# Shaping a minibinder for a Hirschia DUF4440 protein

A tryptophan sits on one of this target's helices, forming an oily patch with a phenylalanine from another. Around it lie small hydrophobic side chains, lysines and polar loops. The target is a DUF4440 domain-containing protein from Hirschia, possibly one domain of it, and its partner here is an 83-residue helical minibinder. Nothing has been tested at the bench: every structure and every effect on binding is a model's prediction.

Target sequence: MTTGNLPTNSSISKEVNDEIQTYFNDYADAFASYDFKAIRNMWSLPCLVTSNKRNLAFSDPTEFLESLTKLGTFGKSVGMTKMQKIVVENCEIAPETVSAITKDTIFNQDGEVIVSWEQTYILQRIDNQWKAIATISTGEVTSWAAMGSKLAVKAASSDNIYID

Starting binder: MELSPSERRLRRLLKAARFIMKVESGEISDLDPLDDFDPEDIEILVNLLVGQAYFRSLDSGDPEAEARAERLIERIRAYVARR

The predicted pose of the binder on its target:
């Protein structure tokens, strides 16, 4: 019989699973508070941000902070007041390295869902702290881009005098 | 009748989106419509331009989306500063 444990959710300890969920709870709280310096400090650079159309690599903390801030400005414009990041899958893929999939949800001040997506992260435990080193942000990018398109369509159909 | 906070924000957001759409289509060339924008309207407009262009550049692969938005933001800021 061949032996070997493939990384799965069932192979990760409860302690690590709880640490990863705590990491994303803190991440979500910082994002919804527009505390992008706190989010930058939850990442280890260089890092990789990928999507369907672009792959970005950040080695410069200032450039990374600027990119995070752009995400936040869209959140502000649409009235984000709360974020939730729930770990739906995780797996130890190497020593001290976890892949995690989160379901991310943005809420307005009335508690209504603005947008929701899934996002994949690679986290490493560095100096006894979990840090993100990569994310696959396709769901985030497509969901926020789709919201922009919905706003344009709704604006075109509005009875405001600026639309003829 | 009173609008909820979310309804008021949506109305401001649609106001900003209509302005962007008309500028992009060439329907308006002067920024005089901004005379009807209060400081919160301007803040929402600029934030929408930055965020929309960022995600358009990532989703479509169009690197000029951000440059176009930045040029429009510069014009908006100059106009608001002079009124």
């Amino acid at each position: 019989m061949t032996t070997g444990n493939l990384p799965t959710n069932s192979s990760i300890s409860k302690e690590v699973n709880d640490e990863i969920q705590t990491y994303f709870n803190d991440y979500a709280d910082a994002f919804a508070s527009y505390d992008f310096k706190a989010i930058r400090n939850m990442w280890s650079l260089p890092c990789l941000v990928t999507s369907n159309k672009r792959n970005l690599a950040f080695s410069d903390p200032t450039e990374f902070l600027e990119s995070l801030t752009k995400l936040g400005t869209f959140g502000k414009s649409v009235g984000m007041t709360k974020m939730q990041k729930i770990v739906v899958e995780n797996c130890e893929i190497a020593p001290e390295t976890v892949s995690a999939i989160t379901k991310d949800t943005i809420f307005n001040q009335d508690g209504e869902v603005i947008v929701s997506w899934e996002q994949t992260y690679i986290l490493q435990r560095i100096d006894n702290q979990w840090k993100a080193i990569a994310t696959i942000s396709t769901g985030e990018v497509t969901s926020w881009a789709a919201m922009g398109s919905k706003l344009a369509v709704k604006a075109a159909s509005s009875d405001n005098i600026y639309i003829d | 009748m009173e609008l909820s906070p979310s309804e008021r924000r949506l109305r401001r957001l649609l106001k900003a989106a209509r302005f962007i759409m008309k500028v992009e289509s060439g329907e308006i060339s002067d920024l005089d419509p901004l005379d009807d924008f209060d400081p919160e309207d301007i803040e929402i407009l600029v934030n929408l331009l930055v965020g929309q262009a960022y995600f358009r550049s990532l989703d479509s692969g169009d690197p000029e989306a951000e440059a176009r938005a930045e040029r429009l933001i510069e014009r908006i800021r100059a106009y608001v500063a002079r009124r």

The binder meets the target mainly through helices 1 and 3. Each variant is built on the best design so far and compared with it, and every substitution is in the binder.

## 1. What does histidine do at position 9?

Arg9→His changes a helix 1 residue that hydrogen-bonds to the backbone of target Lys76 and Ser77 and rests on Gly79. The variant comes out far ahead in the prediction, and His9 is carried forward.

The histidine bonds to the backbone of target Ser77 and Gly79. Elsewhere, binder Ser6 and Asp59 gain hydrogen bonds to target Asp110 and Asn52, respectively. A compact ring may fit this helix end better than a long, flexible, charged chain.

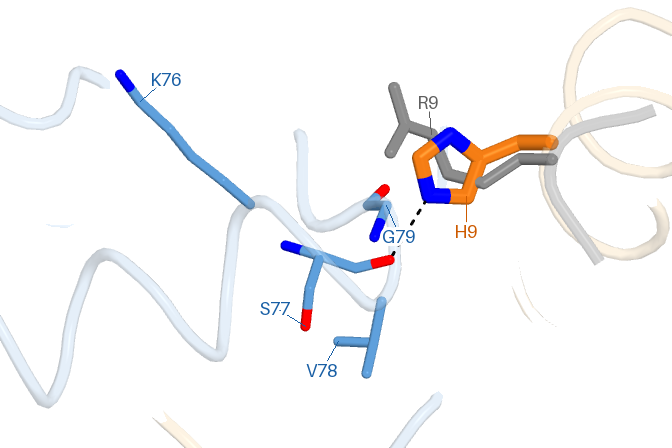
Arg9→His beside target Lys76, Ser77 and Gly79, with the old side chain gray, the new one orange and the target's residues blue. In every panel, a dashed line is a polar contact in that particular model; only those that persist from model to model count as bonds in the text.

## 2. How does glycine compare with serine at position 6?

Ser6→Gly removes a side chain near the start of helix 1, where serine touches and hydrogen-bonds to target Asp110. The calculation favors the change, so Gly6 stays.

Glycine still bonds to Asp110, using its own backbone. It may let the helix sit closer to the target's loop, though the contacts alone don't explain the gain.

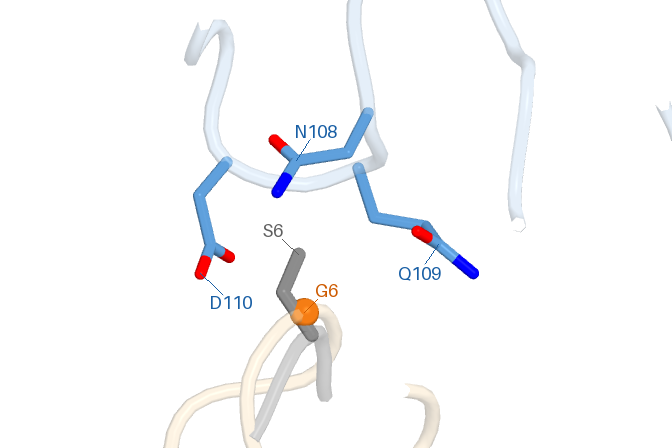
Ser6→Gly next to target Asn108, Gln109 and Asp110.

## 3. What happens with a charge at position 47?

Asn47, on helix 3, lies against target Thr73 and Ser77, and Asn47→Asp makes it negative with little change in shape. This variant falls far behind in the prediction and is dropped.

The model finds no reliable placement for the binder. Pressing a carboxylate against neutral residues may cost more in lost water than it returns.

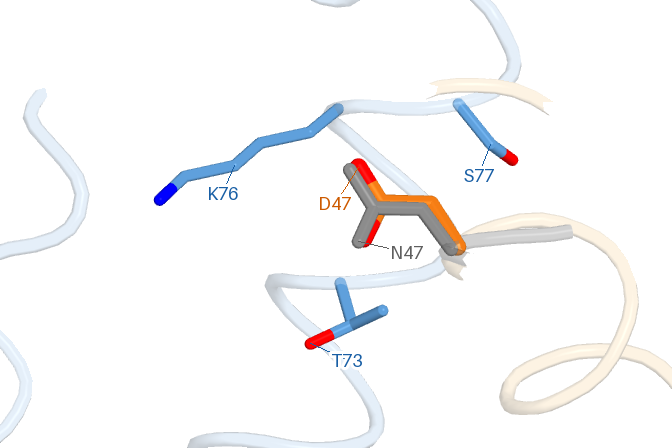
Asn47→Asp, overlaid on the earlier pose, near target Thr73, Lys76 and Ser77.

## 4. What does leucine do at position 54?

Tyr54→Leu replaces a helix 3 residue that hydrogen-bonds to target Ser67 and packs against Lys70 and Leu71. The calculation strongly disfavors it, and tyrosine remains.

No convincing complex emerges. Leucine is hydrophobic, but it lacks tyrosine's reach and hydroxyl, and either loss could matter.

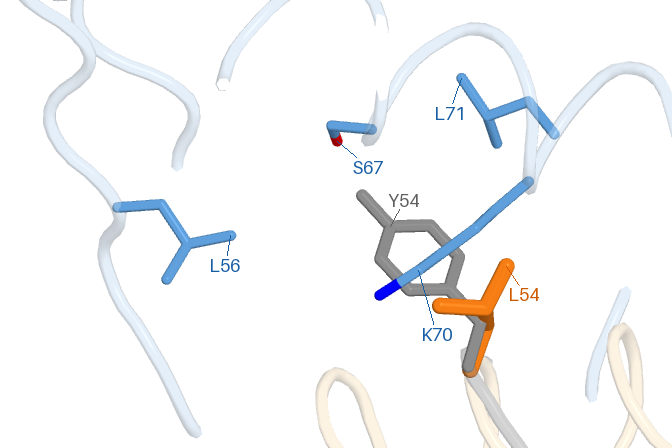
Tyr54→Leu, overlaid on the earlier pose, with target Ser67, Lys70 and Leu71.

## 5. And phenylalanine at position 54?

Tyr54→Phe keeps the ring that lies on target Lys70 and Leu71 and removes the hydroxyl that meets Ser67. It too comes out far behind in the prediction and is set aside.

Again the binder's position is uncertain. With only one oxygen removed, the hydrogen bond to Ser67 looks like an important anchor.

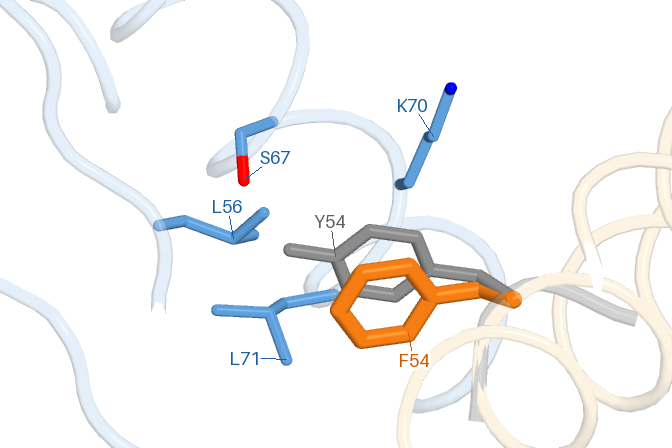
Tyr54→Phe, overlaid on the earlier pose, with target Ser67, Lys70 and Leu71.

## 6. How do tyrosine at 10 and isoleucine at 55 fare together?

Leu10→Tyr alters a helix 1 position with no consistent target contact. Phe55→Ile shrinks a helix 3 residue nestled among target Leu71, Phe74, Val141 and Trp144. The pair is strongly favored by the calculation, and both join the best design so far.

Tyr10 only grazes target Leu151 and Lys154. Ile55 packs against Phe74, Trp144 and Ala145, while binder Leu48 now reaches Leu151. A smaller side chain may let helix 3 settle into the aromatic patch, but neither substitution is tried alone, so the credit can't be divided.

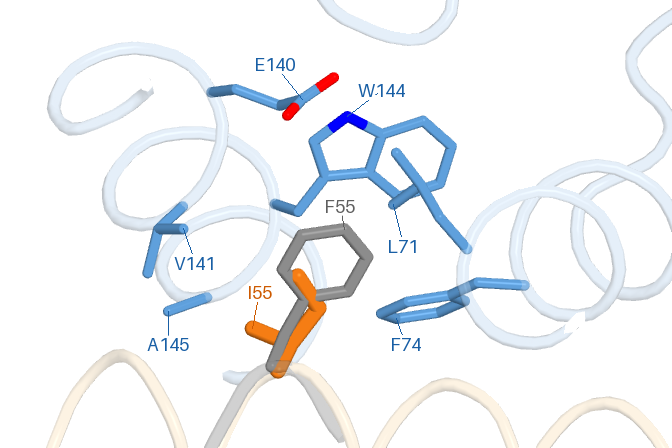
Phe55→Ile among target Leu71, Phe74, Val141, Trp144 and Ala145.

## 7. What does moving a branch do at position 48?

Leu48→Ile swaps isomers on helix 3, where leucine touches target Phe74, Ser77 and Leu151. The prediction puts this variant far behind, so leucine is kept.

Ile48 merely brushes Ser77 and loses both hydrophobic partners. Branching nearer the backbone probably leaves too little bulk at the tip to span them.

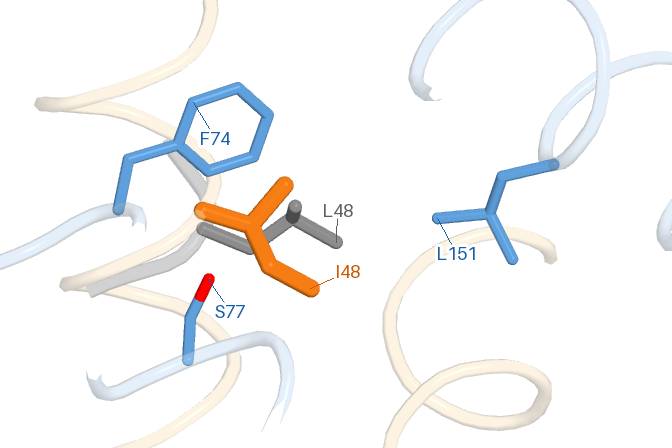
Leu48→Ile facing target Phe74, Ser77 and Leu151.

## 8. What about like-for-like charges at 18 and 59?

Arg18→Lys changes a helix 1 residue that rests on target Ala155 and hydrogen-bonds to Ser158. Asp59→Glu lengthens a helix 3 residue lying against target Val141 and Ala145. The variant comes out about level in the prediction, and neither substitution is adopted.

Lys18 keeps Ala155 and trades the Ser158 bond for a salt bridge with target Asp159, while Glu59 keeps the same neighbors. Binder Ile55 and Leu58 pick up contacts with target Val141 and Ser51, respectively. Extra contacts evidently need not improve predicted binding.

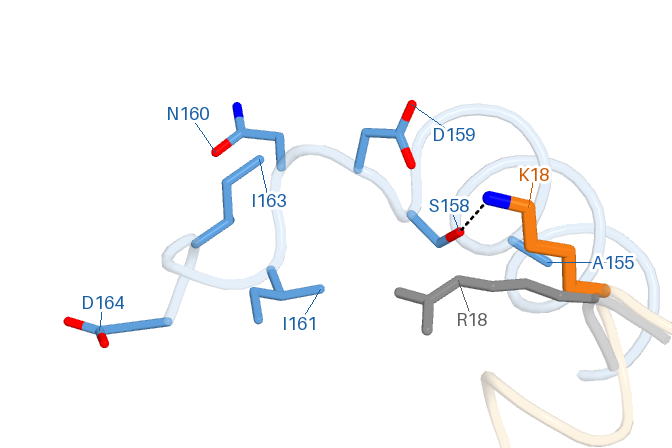
Arg18→Lys near target Ala155, Ser158 and Asp159.

## 9. Does side-chain length matter at position 66?

Glu66, on helix 4, forms a salt bridge with target Lys70, and Glu66→Asp shortens it by a carbon. The calculation has no real preference, so Glu66 stays.

Aspartate makes the same bridge, presumably because the flexible lysine can reach either acid.

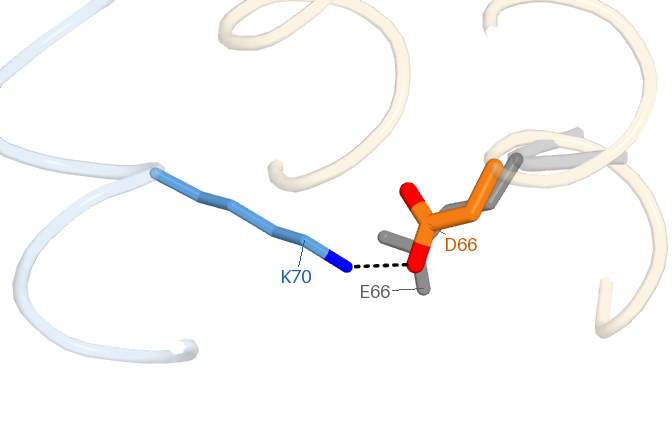
Glu66→Asp opposite target Lys70.

## 10. What do glutamate at 54 and tyrosine at 59 do?

Tyr54→Glu puts an acid in place of the ring that meets target Ser67, Lys70 and Leu71. Asp59→Tyr does the reverse beside target Val141 and Ala145. The combination is heavily disfavored by the calculation and goes no further.

The model can't settle on a bound arrangement. Given the earlier variants at 54, losing Tyr54 could be explanation enough, leaving the effect of Tyr59 unknown.

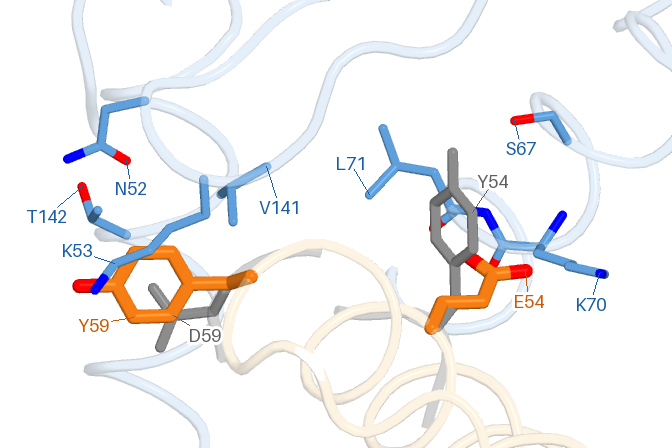
Tyr54→Glu and Asp59→Tyr, overlaid on the earlier pose, near target Ser67, Lys70, Leu71 and Val141.

## 11. How do valine at 13 and tryptophan at 59 fare?

Leu13→Val trims a helix 1 residue that touches target Val78 and Leu151, and Asp59→Trp adds bulk against target Val141 and Ala145. Together they come out behind in the prediction, and neither is kept.

Val13 retains its partners. Trp59 adds contacts with target Asn52 and Thr142, including a bond from its backbone to Asn52, and binder Arg18 bonds to the backbone of Ala155. However, binder Ala17 and Leu48 both lose target Leu151. That looser packing may be the cost, and either substitution could cause it.

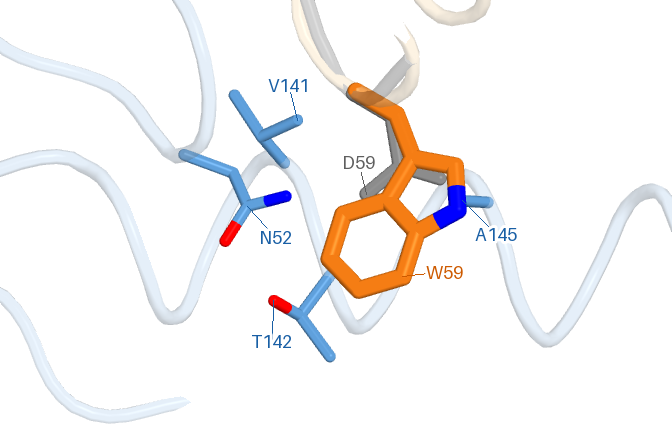
Asp59→Trp beside target Asn52, Val141, Thr142 and Ala145.

## 12. What does reversing the charge at position 66 do?

Glu66→Lys turns the salt-bridge partner of target Lys70 positive. In the prediction the variant lands far behind, and the acid is retained.

No dependable pose is found. Attraction has probably become repulsion, which fits with aspartate serving as well as glutamate here.

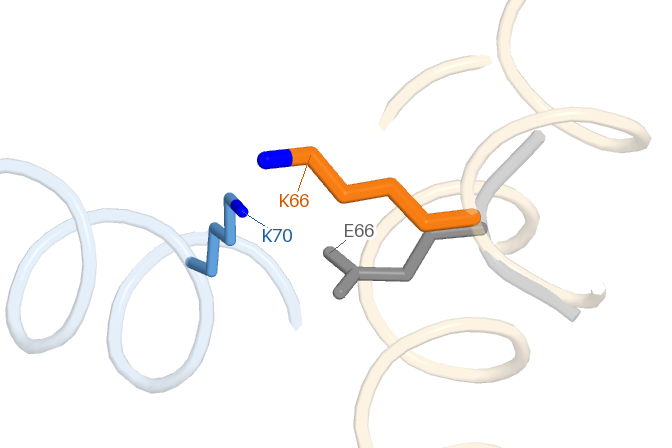
Glu66→Lys, overlaid on the earlier pose, opposite target Lys70.

## 13. What if leucine at 18 accompanies lysine at 66?

Arg18→Leu puts a hydrophobic group where arginine meets target Ala155 and Ser158, and Glu66→Lys again replaces the partner of target Lys70. The calculation strongly disfavors the pair, and both are discarded.

The binder's placement is once more unresolved. Lys66 does that on its own, so this says little about Leu18.

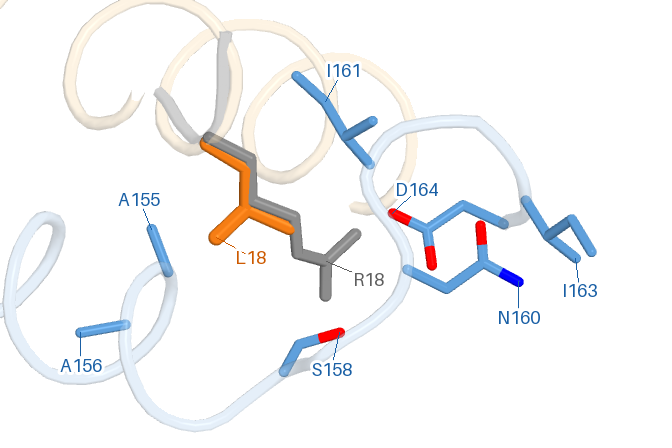
Arg18→Leu, overlaid on the earlier pose, near target Ala155, Ala156 and Ser158.

## 14. How does alanine fare at position 18?

Arg18→Ala cuts back the side chain that lies on target Ala155 and bonds to Ser158. The prediction is about even, so the best design so far keeps Arg18.

Alanine makes only glancing contact with Ala155, while binder Met21 picks up target Ala152. The Ser158 bond seems to contribute little, or the new packing offsets its loss.

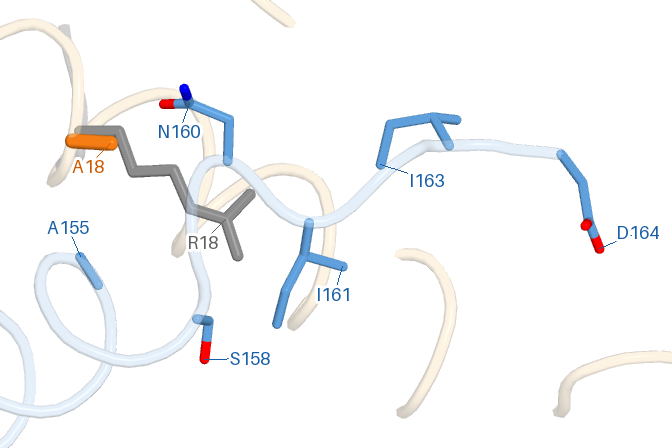
Arg18→Ala near target Ala155 and Ser158.

## 15. What do larger side chains do at 50 and 51?

Val50→Arg replaces a helix 3 residue packed against target Lys70 and Thr73. Gly51→Phe adds a ring where glycine just skims target Lys70 and Phe74. The variant comes out far behind in the prediction and is not adopted.

Arg50 keeps only Thr73. Phe51 reaches target Thr73, Phe74 and Trp144, and binder Asn47 gains target Lys76. Meanwhile binder Leu48 and Gln52 lose Phe74, and Tyr54 loses its bond to Ser67. The ring may wedge helix 3 out of place, or the arginine may repel Lys70; the pairing can't distinguish these.

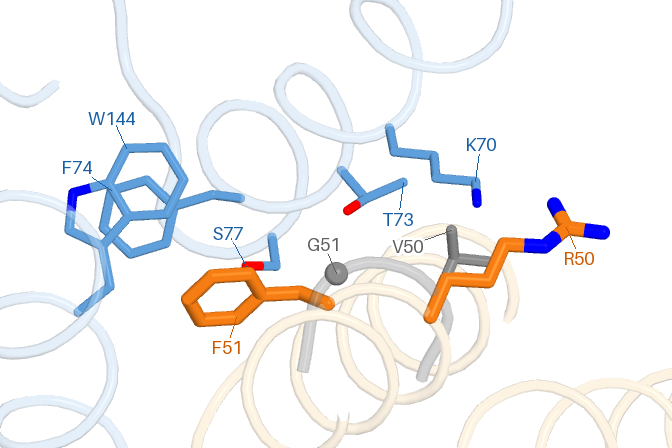
Val50→Arg and Gly51→Phe against target Lys70, Thr73, Phe74 and Trp144.

## What does this target want from a binder?

The best design overall comes from variant 6 and carries Ser6→Gly, Arg9→His, Leu10→Tyr and Phe55→Ile. It comes out far ahead of the start in the prediction, with a confidently modelled interface.

Final binder: MELSPGERHYRRLLKAARFIMKVESGEISDLDPLDDFDPEDIEILVNLLVGQAYIRSLDSGDPEAEARAERLIERIRAYVARR

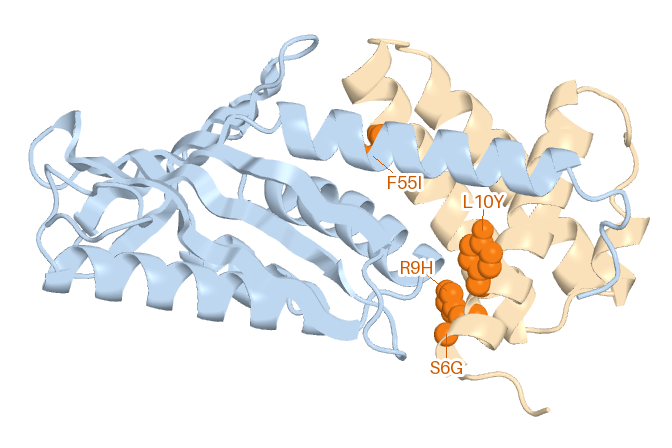
The whole final complex, with the target pale blue, the binder pale orange and the side chains that differ from the start as orange spheres.

On binder helix 3, the predictions favor tyrosine at 54, with its hydroxyl on target Ser67, leucine at 48 spanning target Phe74 and Leu151, and neutral asparagine at 47. Isoleucine at 55 sits against target Phe74 and Trp144, though its support comes only in combination with Tyr10. On helix 4, position 66 needs an acid of either length facing target Lys70.

On helix 1, the calculation favors glycine at 6 beside target Asp110 and histidine at 9 against the backbone of target Ser77 and Gly79. Binder Leu13 and Ala17 cover target Leu151, while position 18 tolerates even alanine.

The predictions argue against replacing Tyr54, putting aspartate at 47 or isoleucine at 48, and making 66 positive. They also disfavor Arg50 with Phe51, and Val13 with Trp59. Both pairs add contacts while disturbing existing ones, which suggests that preserving the packing on target Phe74 and Leu151 matters more than covering extra surface.